Side-chain replacements in a minibinder for an Rrf2 family regulator

The target, an Rrf2 family transcriptional regulator from unclassified Candidatus Melainabacteria, has this sequence: MPGILKFSEGISISIRAMLYLLSEEDKLISVKEIATILNVSEGHLAKVMQQLAKEKLIDSVRGPKGGFKLKKSGKEIKLIEIYEIIEGPFQVKDCVFNPICEGDCSLRKLVVSANEKFFNYFKNTTLEELLDSTQCKNKFKEKQRNLIKIK

The starting binder, 67 residues in three helices, has this one: SEDEKFFKKLVDKFDEILSLLLKGKFEEAEKLLKEAKKEVEKKKKSPFYKFMMEMIDFLENFHKNFN

Folding the sequences together gives this model.
Amino acid sequence: MPGILKFSEGISISIRAMLYLLSEEDKLISVKEIATILNVSEGHLAKVMQQLAKEKLIDSVRGPKGGFKLKKSGKEIKLIEIYEIIEGPFQVKDCVFNPICEGDCSLRKLVVSANEKFFNYFKNTTLEELLDSTQCKNKFKEKQRNLIKIK
Amino acid sequence: SEDEKFFKKLVDKFDEILSLLLKGKFEEAEKLLKEAKKEVEKKKKSPFYKFMMEMIDFLENFHKNFN
């Protein structure tokens, strides 16, 4: 299969967790709170958050008052950075028509060109741009209000 | 070929759909995506079929997770 961007559950959780951290600015947020707001498994989220912290997109602080926060500005974080931490480097792999395809196959060139367009979108889109364009911020605020009412 | 012409037009449509999704225009993107999927499903014999369906799957998951 040619190297196409896959939208895995890990990518979805990763981007949404990063958007939540961005929406809370410089606060340390626990994995439990993030998992509750996103309605996702704490175990899967913890794995993803550790990968992001290892690659220095987020800071991790241990202890009862610990948690996670972004390590750099949402204007400096491109979606492709998150993708490659979770799924590995984007690569154009073997041709979908033949694993031993010659390099000048016109069909392969068209598929490669299409993959590059989608890669460039993720390379050029920042986390802040995504937060501003989606409904995630409003949904986070609604979830937070519901948690306060329960307490 | 006809399959190549269709594929080139479809890639332009996918590019438009992704641009709409990244701008938060989810209703507009959904309409175009449904149309594109219907057209691709008529092309099961195309050498591009699997690739086109993978692109549709990516765009559908983007729409589902960020709308």
């Amino acid at each position: 299969m040619p190297g196409i961007l896959k939208f895995s559950e890990g990518i979805s959780i990763s981007i949404r967790a990063m958007l939540y951290l961005l929406s809370e600015e410089d606060k340390l947020i626990s994995v439990k709170e993030i998992a509750t707001i996103l309605n996702v498994s704490e175990g899967h989220l913890a794995k993803v958050m550790q990968q992001l912290a290892k690659e220095k997109l987020i800071d991790s602080v241990r202890g009862p008052k610990g948690g996670f926060k972004l390590k750099k500005s949402g204007k400096e974080i491109k979606l492709i950075e998150i993708y490659e931490i979770i799924e590995g480097p984007f690569q154009v792999k073997d041709c979908v028509f033949n694993p031993i395809c010659e390099g000048d196959c016109s069909l392969r060139k068209l598929v490669v060109s299409a993959n590059e367009k989608f890669f460039n979108y993720f390379k050029n889109t920042t986390l802040e741009e995504l937060l501003d364009s989606t409904q995630c911020k409003n949904k986070f605020k609604e979830k937070q209000r519901n948690l306060i009412k329960i307490k | 070929s006809e399959d190549e012409k269709f594929f080139k037009k479809l890639v332009d449509k996918f590019d438009e759909i992704l641009s709409l999704l990244l701008k938060g225009k989810f209703e507009e993107a959904e309409k175009l995506l449904k149309e594109a999927k219907k057209e691709v499903e008529k092309k099961k014999k195309s050498p591009f079929y699997k690739f086109m369906m993978e692109m549709i799957d990516f765009l559908e998951n983007f729409h589902k997770n960020f709308n």

The site combines a helical face of the target, including Leu110, Ala114, Lys117, Phe118 and Tyr121, with its N-terminal loop and the helix bearing Ser12. Binder helix 1 follows the helical face, while helix 3 reaches across to the N-terminal region. All structures and effects on binding here are computational predictions, not measurements. Every replacement is in the binder, and each variant is made from and compared with the incumbent, the best design so far.

What does p.Phe7Arg/p.Phe14Gln/p.Leu22Phe do to the starting design? It is predicted to impair binding, and its pose is uncertain. In helix 1, binder Phe7 originally covers target Leu110 and Val111, Phe14 meets Phe118, and Leu22 rests on Tyr121. Putting polar groups against nonpolar surface is a plausible cost, though the three effects cannot be separated.

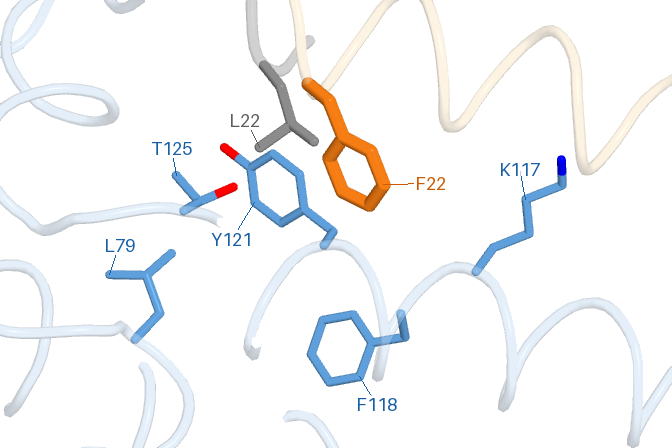
The p.Leu22Phe site with target Lys117, Phe118 and Tyr121, showing the old side chain in gray, the new in orange and target residues in blue. Only one of the repeated predictions is pictured each time, with dashes for its possible hydrogen bonds; the description keeps to bonds found in a majority of the models.

How does p.Asp12Trp/p.Leu59Tyr/p.Phe66Ile fare? Predicted binding is severely impaired, with no reliable pose. Tryptophan cannot keep binder Asp12's salt bridge to target Lys117. In helix 3, tyrosine adds bulk where Leu59 meets target Phe118, and isoleucine replaces a ring lodged among target Phe7, Ile15, Arg16, Leu19 and Leu130. Any of these could contribute.

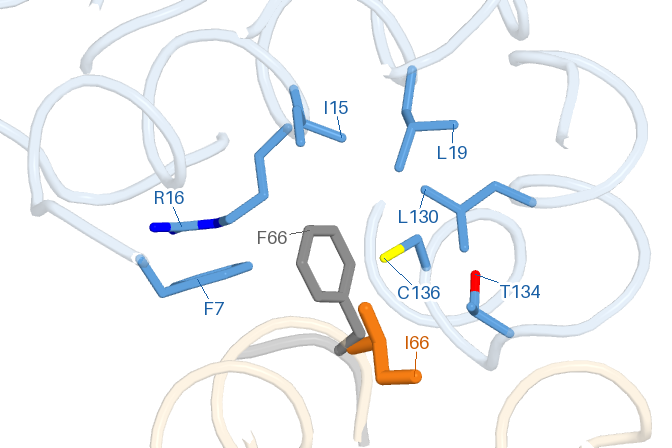
The p.Phe66Ile replacement laid onto the earlier pose, with target Phe7, Ile15, Arg16 and Leu19.

What happens with p.Val11Gln alone? It is predicted to impair binding greatly, and no dependable pose emerges. Binder Val11, in helix 1, sits against target Ala114. Alanine's methyl group offers no hydrogen-bonding partner, so a longer, polar side chain probably fits poorly.

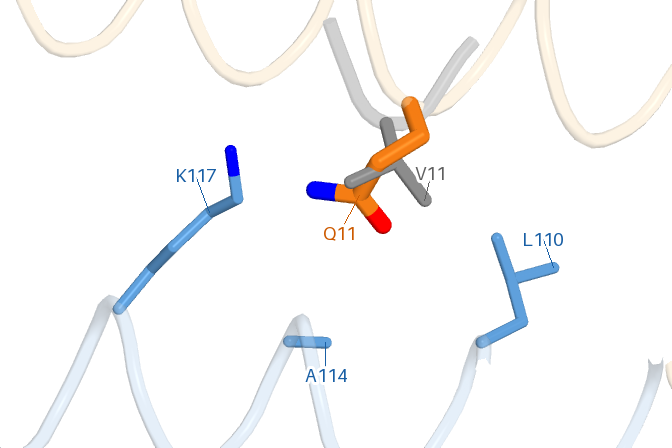
The p.Val11Gln site beside target Leu110, Ala114 and Lys117.

What is the effect of p.Phe26Ile/p.Asn65Glu/p.Phe66Ile? Modelled binding is greatly impaired and the placement is doubtful. In the incumbent, Phe26 of helix 2 touches target Thr134, and Asn65 hydrogen-bonds to target Ser12. The variant removes that ring, adds a charge at 65 and shrinks the side chain at 66, so no single cause stands out.

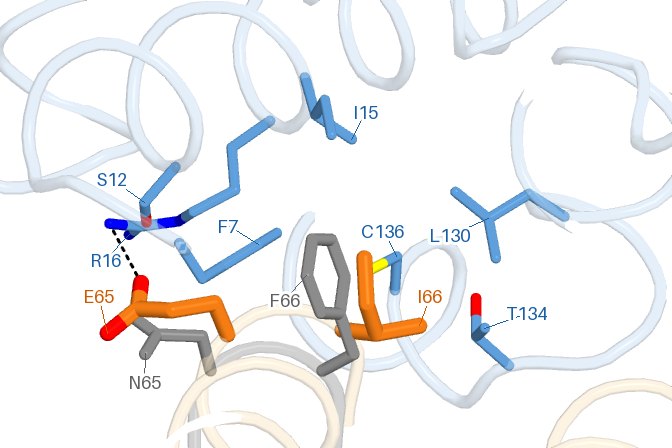
The p.Asn65Glu/p.Phe66Ile sites with target Phe7, Ser12, Ile15 and Arg16.

How does p.Asp12Pro/p.Leu59Phe/p.Phe66Asp compare? A large impairment of binding is predicted, without a trustworthy pose. Proline gives up the salt bridge to target Lys117 and may distort helix 1. Phenylalanine could crowd target Phe118, while aspartate brings charge to the largely nonpolar pocket that held binder Phe66.

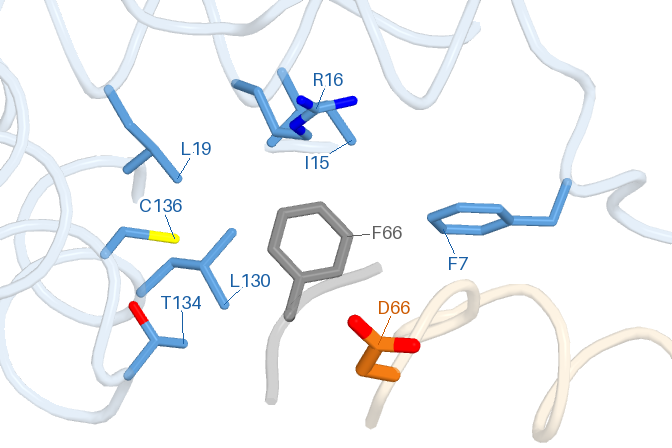
The p.Phe66Asp replacement laid onto the earlier pose, among target Phe7, Ile15, Arg16 and Leu19.

What follows from p.Phe14Leu/p.Leu18Ala/p.Asn67Pro? This variant is expected to impair binding sharply, and cannot be placed with confidence. Binder Phe14 and Leu18 both contact target Phe118, with Leu18 also reaching Tyr121, so shrinking both may leave a gap. Proline also constrains the binder's terminal residue, which makes a backbone hydrogen bond with target Lys139.

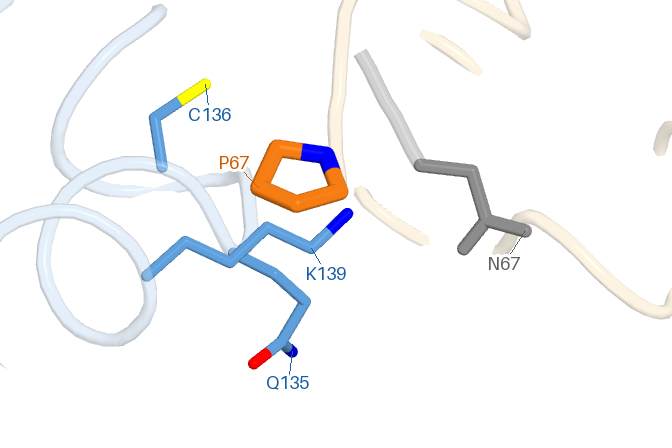
The p.Asn67Pro replacement laid onto the earlier pose, near target Gln135, Cys136 and Lys139.

Where does p.Phe26Ile/p.Leu59Ile leave the design? Predicted binding is essentially unchanged, so the incumbent stays. Binder Ile26 meets target Gln135 instead of Thr134, and Ile59 loses steady contact with Phe118. Binder Asn67 gains a hydrogen bond to the Gln135 backbone, while Phe14 and Ser19 lose contacts. Gains and losses may roughly cancel.

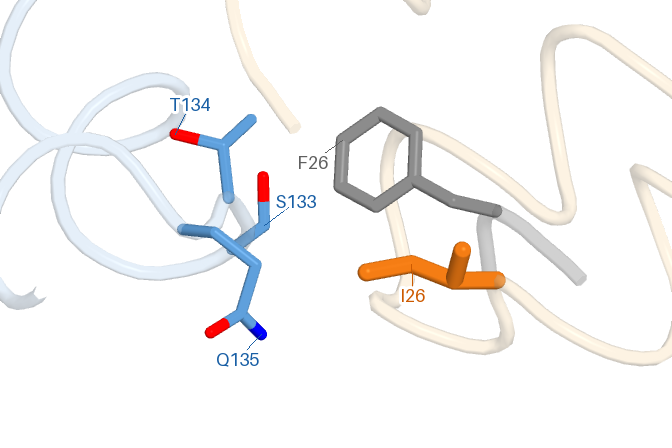
The p.Phe26Ile site alongside target Ser133, Thr134 and Gln135.

What does p.Phe58Val do by itself? It is predicted to impair binding severely, leaving the pose unresolved. From helix 3, binder Phe58 spans target Leu5, Lys6 and Phe7 in the N-terminal loop and Phe122 on the helical face. Valine is also nonpolar but probably too short to bridge them.

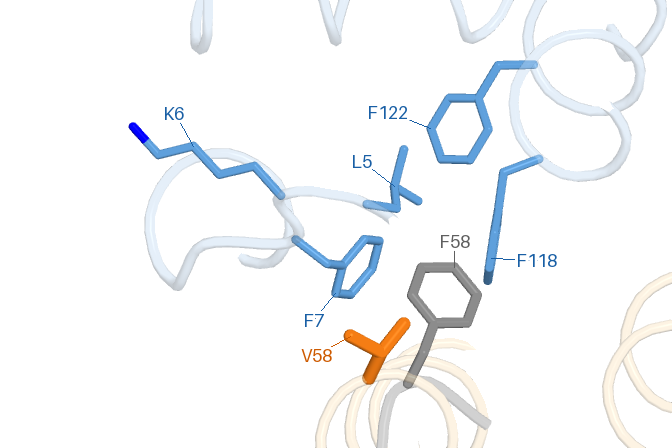
The p.Phe58Val site with target Leu5, Lys6, Phe7 and Phe122.

How does the binder respond to p.Val11His? Binding is predicted to be impaired, and the pose is again uncertain. Like glutamine, histidine is larger and more polar than valine. Both results suggest that the spot opposite target Ala114 suits a compact, nonpolar side chain.

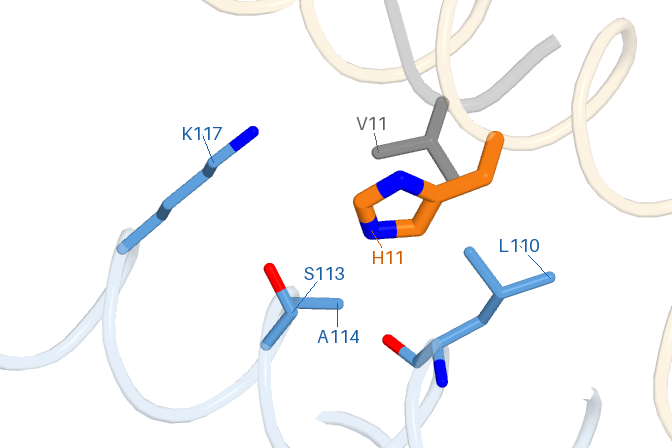
The p.Val11His site near target Leu110, Ser113, Ala114 and Lys117.

What comes of p.Glu54Gln? It is predicted to improve binding and becomes the incumbent. Binder Glu54, in helix 3, lies against target Met1, whereas Gln54 settles against Ile4. The amide keeps the length but drops the charge, which may be easier to accommodate beside this nonpolar stretch of loop.

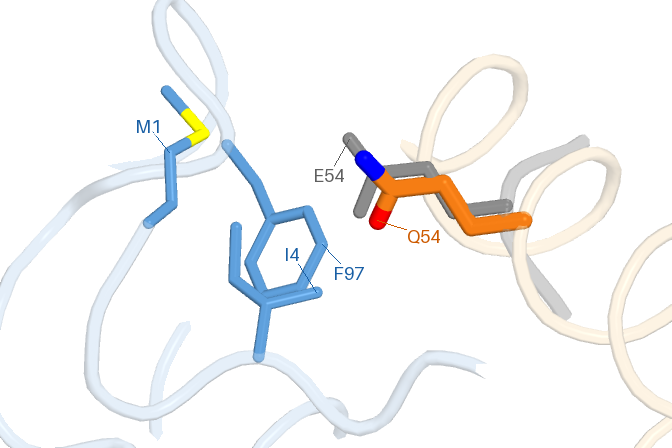
The p.Glu54Gln site with target Met1, Ile4 and Phe97.

With Gln54 in place, what does p.Phe26Gln/p.Asn65Gln/p.Phe66Glu do? Computed binding is heavily impaired, and no credible pose is found. Binder Phe26 and Phe66 both touch target Thr134 in this incumbent, and both become polar, while the partner of target Ser12 lengthens. Glutamate could in principle pair with target Arg16, but seems ill suited to neighboring Phe7, Ile15 and Leu19.

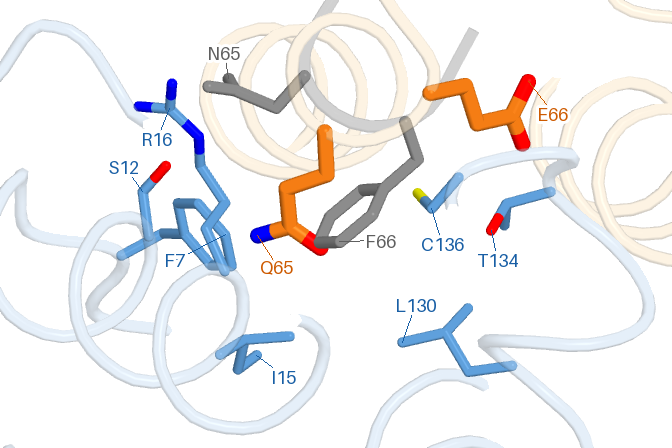
The p.Asn65Gln/p.Phe66Glu sites with target Phe7, Ser12, Ile15 and Arg16.

What is the result of p.Asp15Thr/p.Phe58Leu? The pair is predicted to impair binding greatly. Binder Asp15 hydrogen-bonds to target Tyr121, but Thr15 only grazes Lys117 and Phe118. Leu58 keeps just target Phe7 from the ring's broad footprint. The pose shifts, taking binder Leu18 off target Phe118 and Tyr121, perhaps because both long helices lose a foothold.

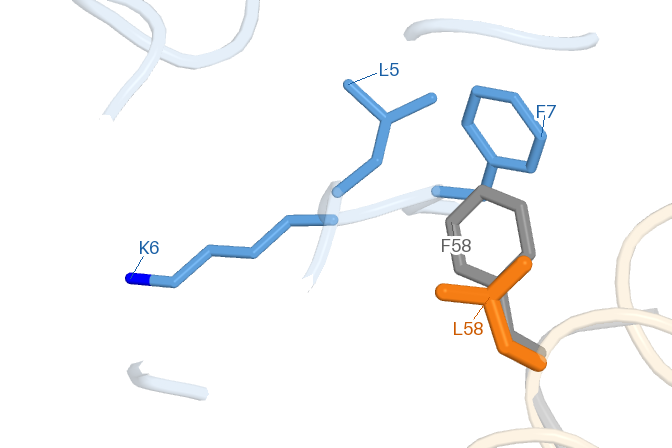
The p.Phe58Leu site with the old binder laid onto the new pose, beside target Leu5, Lys6 and Phe7.

What about p.Asp15Glu/p.Asn65His? Predicted binding improves, and both replacements are carried forward. Binder Glu15 gives up the hydrogen bonds to target Tyr121 but still lies against it, and its extra length allows a salt bridge to Lys117. Binder His65 keeps the hydrogen bond to target Ser12 and packs there instead of on Phe7. Either change could account for the gain.

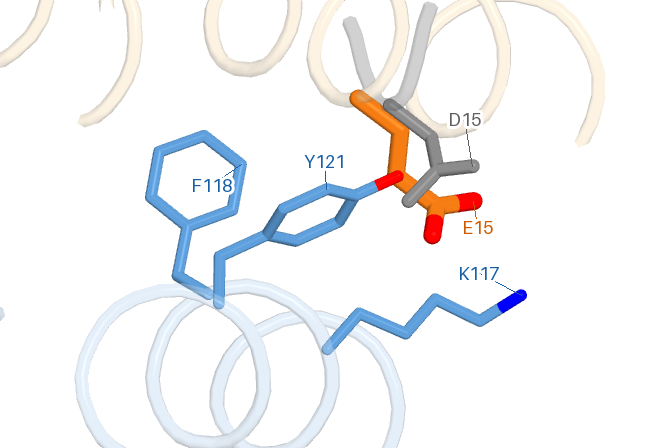
The p.Asp15Glu site with target Lys117, Phe118 and Tyr121.

How does p.Pro47Leu/p.Phe51Leu perform? It is expected to impair binding. Binder Pro47, in the loop before helix 3, nestles against target Phe97 and Leu107, which Leu47 only brushes. Leu51 keeps target Val111 and gains Val96 but loses Ile4 and Ala114. Binder Phe7 and Phe48 also leave target Val111, suggesting a looser nonpolar cluster.

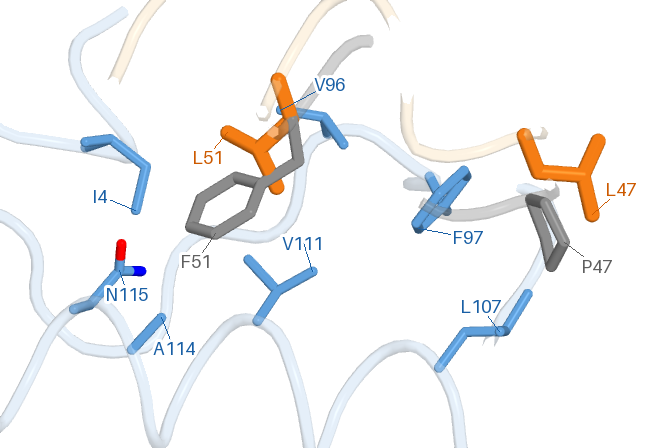
The p.Pro47Leu/p.Phe51Leu sites with target Ile4, Val96, Phe97, Leu107 and Val111.

What does p.Leu59Asn do on its own? On this incumbent, it is predicted to impair binding severely. Binder Leu59 packs against target Phe118, which Asn59 scarcely reaches, and binder Glu15 loses contact with Tyr121. Weaker packing in this particular setting may be responsible, despite new contacts from binder Phe26 and Phe62.

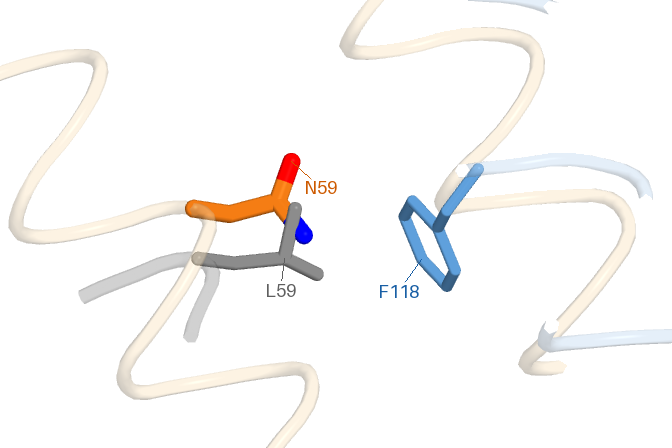
The p.Leu59Asn site opposite target Phe118.

What is the outcome of p.Phe7Tyr/p.Phe58Leu? Modelled binding suffers a large impairment. Binder Tyr7 holds target Leu110 but loses Val111 and Ala114, while Leu58 keeps target Leu5, Phe7 and Phe118 but loses Lys6 and Phe122. Neither is isolated, although the result fits the earlier cost of shrinking Phe58.

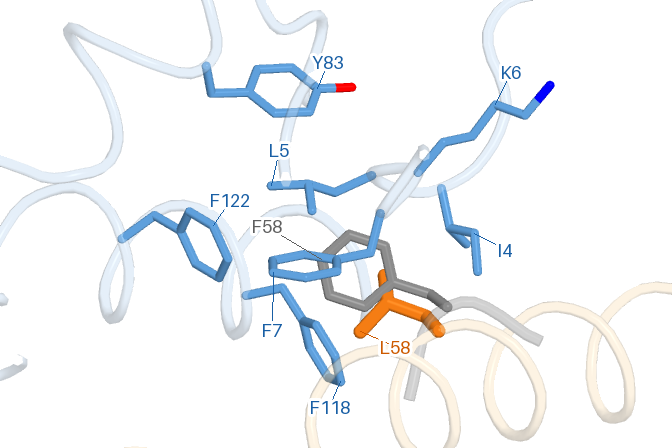
The p.Phe58Leu site with target Leu5, Lys6, Phe7, Phe118 and Phe122.

What does p.Leu10Lys/p.Glu27Lys/p.His63Tyr change? It is predicted to improve binding, and all three replacements join the incumbent. These positions, one in each helix, make no steady target contact before or after. Elsewhere, binder Ser19 regains target Tyr121, Phe51 reaches Leu5, and Phe58 reaches Phe90. The effect may be indirect, and the contacts do not establish its cause.

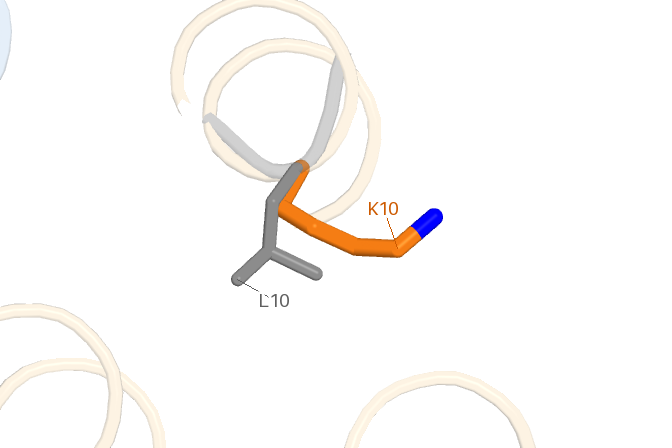
The p.Leu10Lys site, with no target residue close enough to be drawn.

How does p.Asp57Glu/p.Leu59Asn fare on this background? Predicted binding stays about the same, and neither replacement is kept. Position 57 has no steady target contact either way, but Asn59 now packs on target Phe118. Binder Asp12 regains its salt bridge to target Lys117, while Val11 and Pro47 lose some packing. The effect of Asn59 seems to depend on the surrounding sequence.

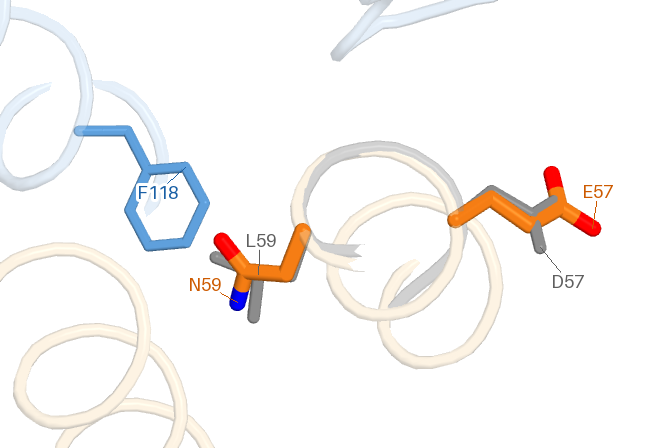
The p.Asp57Glu/p.Leu59Asn sites with target Phe118.

What does p.Phe14Leu/p.Lys50Asp/p.Leu59Asn do? The combination is predicted to improve binding and becomes the incumbent. Binder Leu14 only skims target Phe118, Asn59 maintains contact with it, and Asp50 lightly touches Met1, where Lys50 had no steady contact. Binder Asp12 pairs with target Lys117, Val11 gains Leu110, and Glu4 moves to Ser106, while binder Phe7 leaves Leu110 and Val111. These mixed changes do not single out a cause.

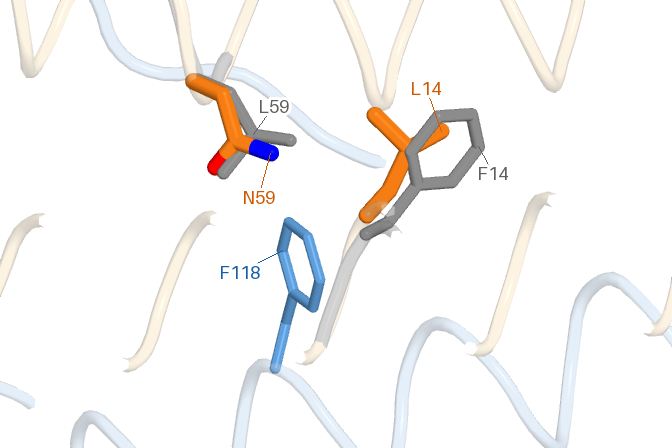
The p.Phe14Leu/p.Leu59Asn sites with target Phe118.

The best design overall carries p.Leu10Lys/p.Phe14Leu/p.Asp15Glu/p.Glu27Lys/p.Lys50Asp/p.Glu54Gln/p.Leu59Asn/p.His63Tyr/p.Asn65His. It has a confidently modelled interface and is predicted to bind far better than the start. Its sequence is: SEDEKFFKKKVDKLEEILSLLLKGKFKEAEKLLKEAKKEVEKKKKSPFYDFMMQMIDFNENFYKHFN

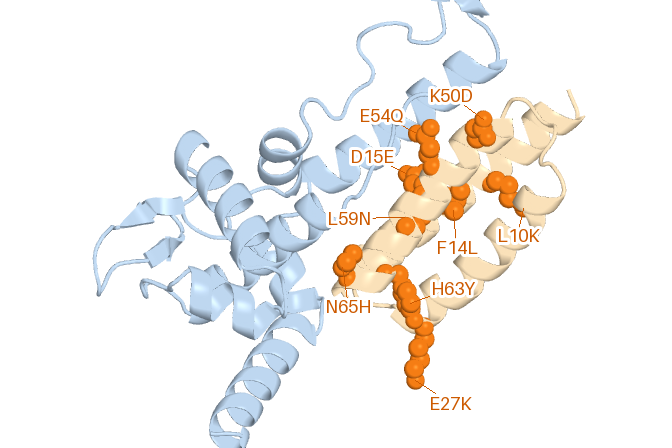
The final complex, with the target in pale blue, the binder in pale orange and side chains that differ from the start as orange spheres.

For this target, the predictions favor a nonpolar core with well-placed polar partners around it. Single replacements give the clearest support to binder Phe58, a large ring bridging the target's N-terminal loop and helical face; Val11, compact and nonpolar against target Ala114; and neutral Gln54, which in the final model hydrogen-bonds to the backbone of target Pro2, Ile4 and Leu5.

Combined replacements lend less direct support to binder Pro47 and Phe51 near target Leu107 and Val111, Leu18 against Phe118 and Tyr121, and Phe66 in the pocket by Ile15 and Leu19. They also favor acidic side chains at binder positions 12 and 15 for target Lys117, and a hydrogen-bonding partner at 65 for Ser12. The predictions argue against shrinking Phe58, putting larger polar residues at 11, or introducing charge at 66. Positions 14 and 59 are best judged in context, since the same replacements appear in both predicted gains and losses.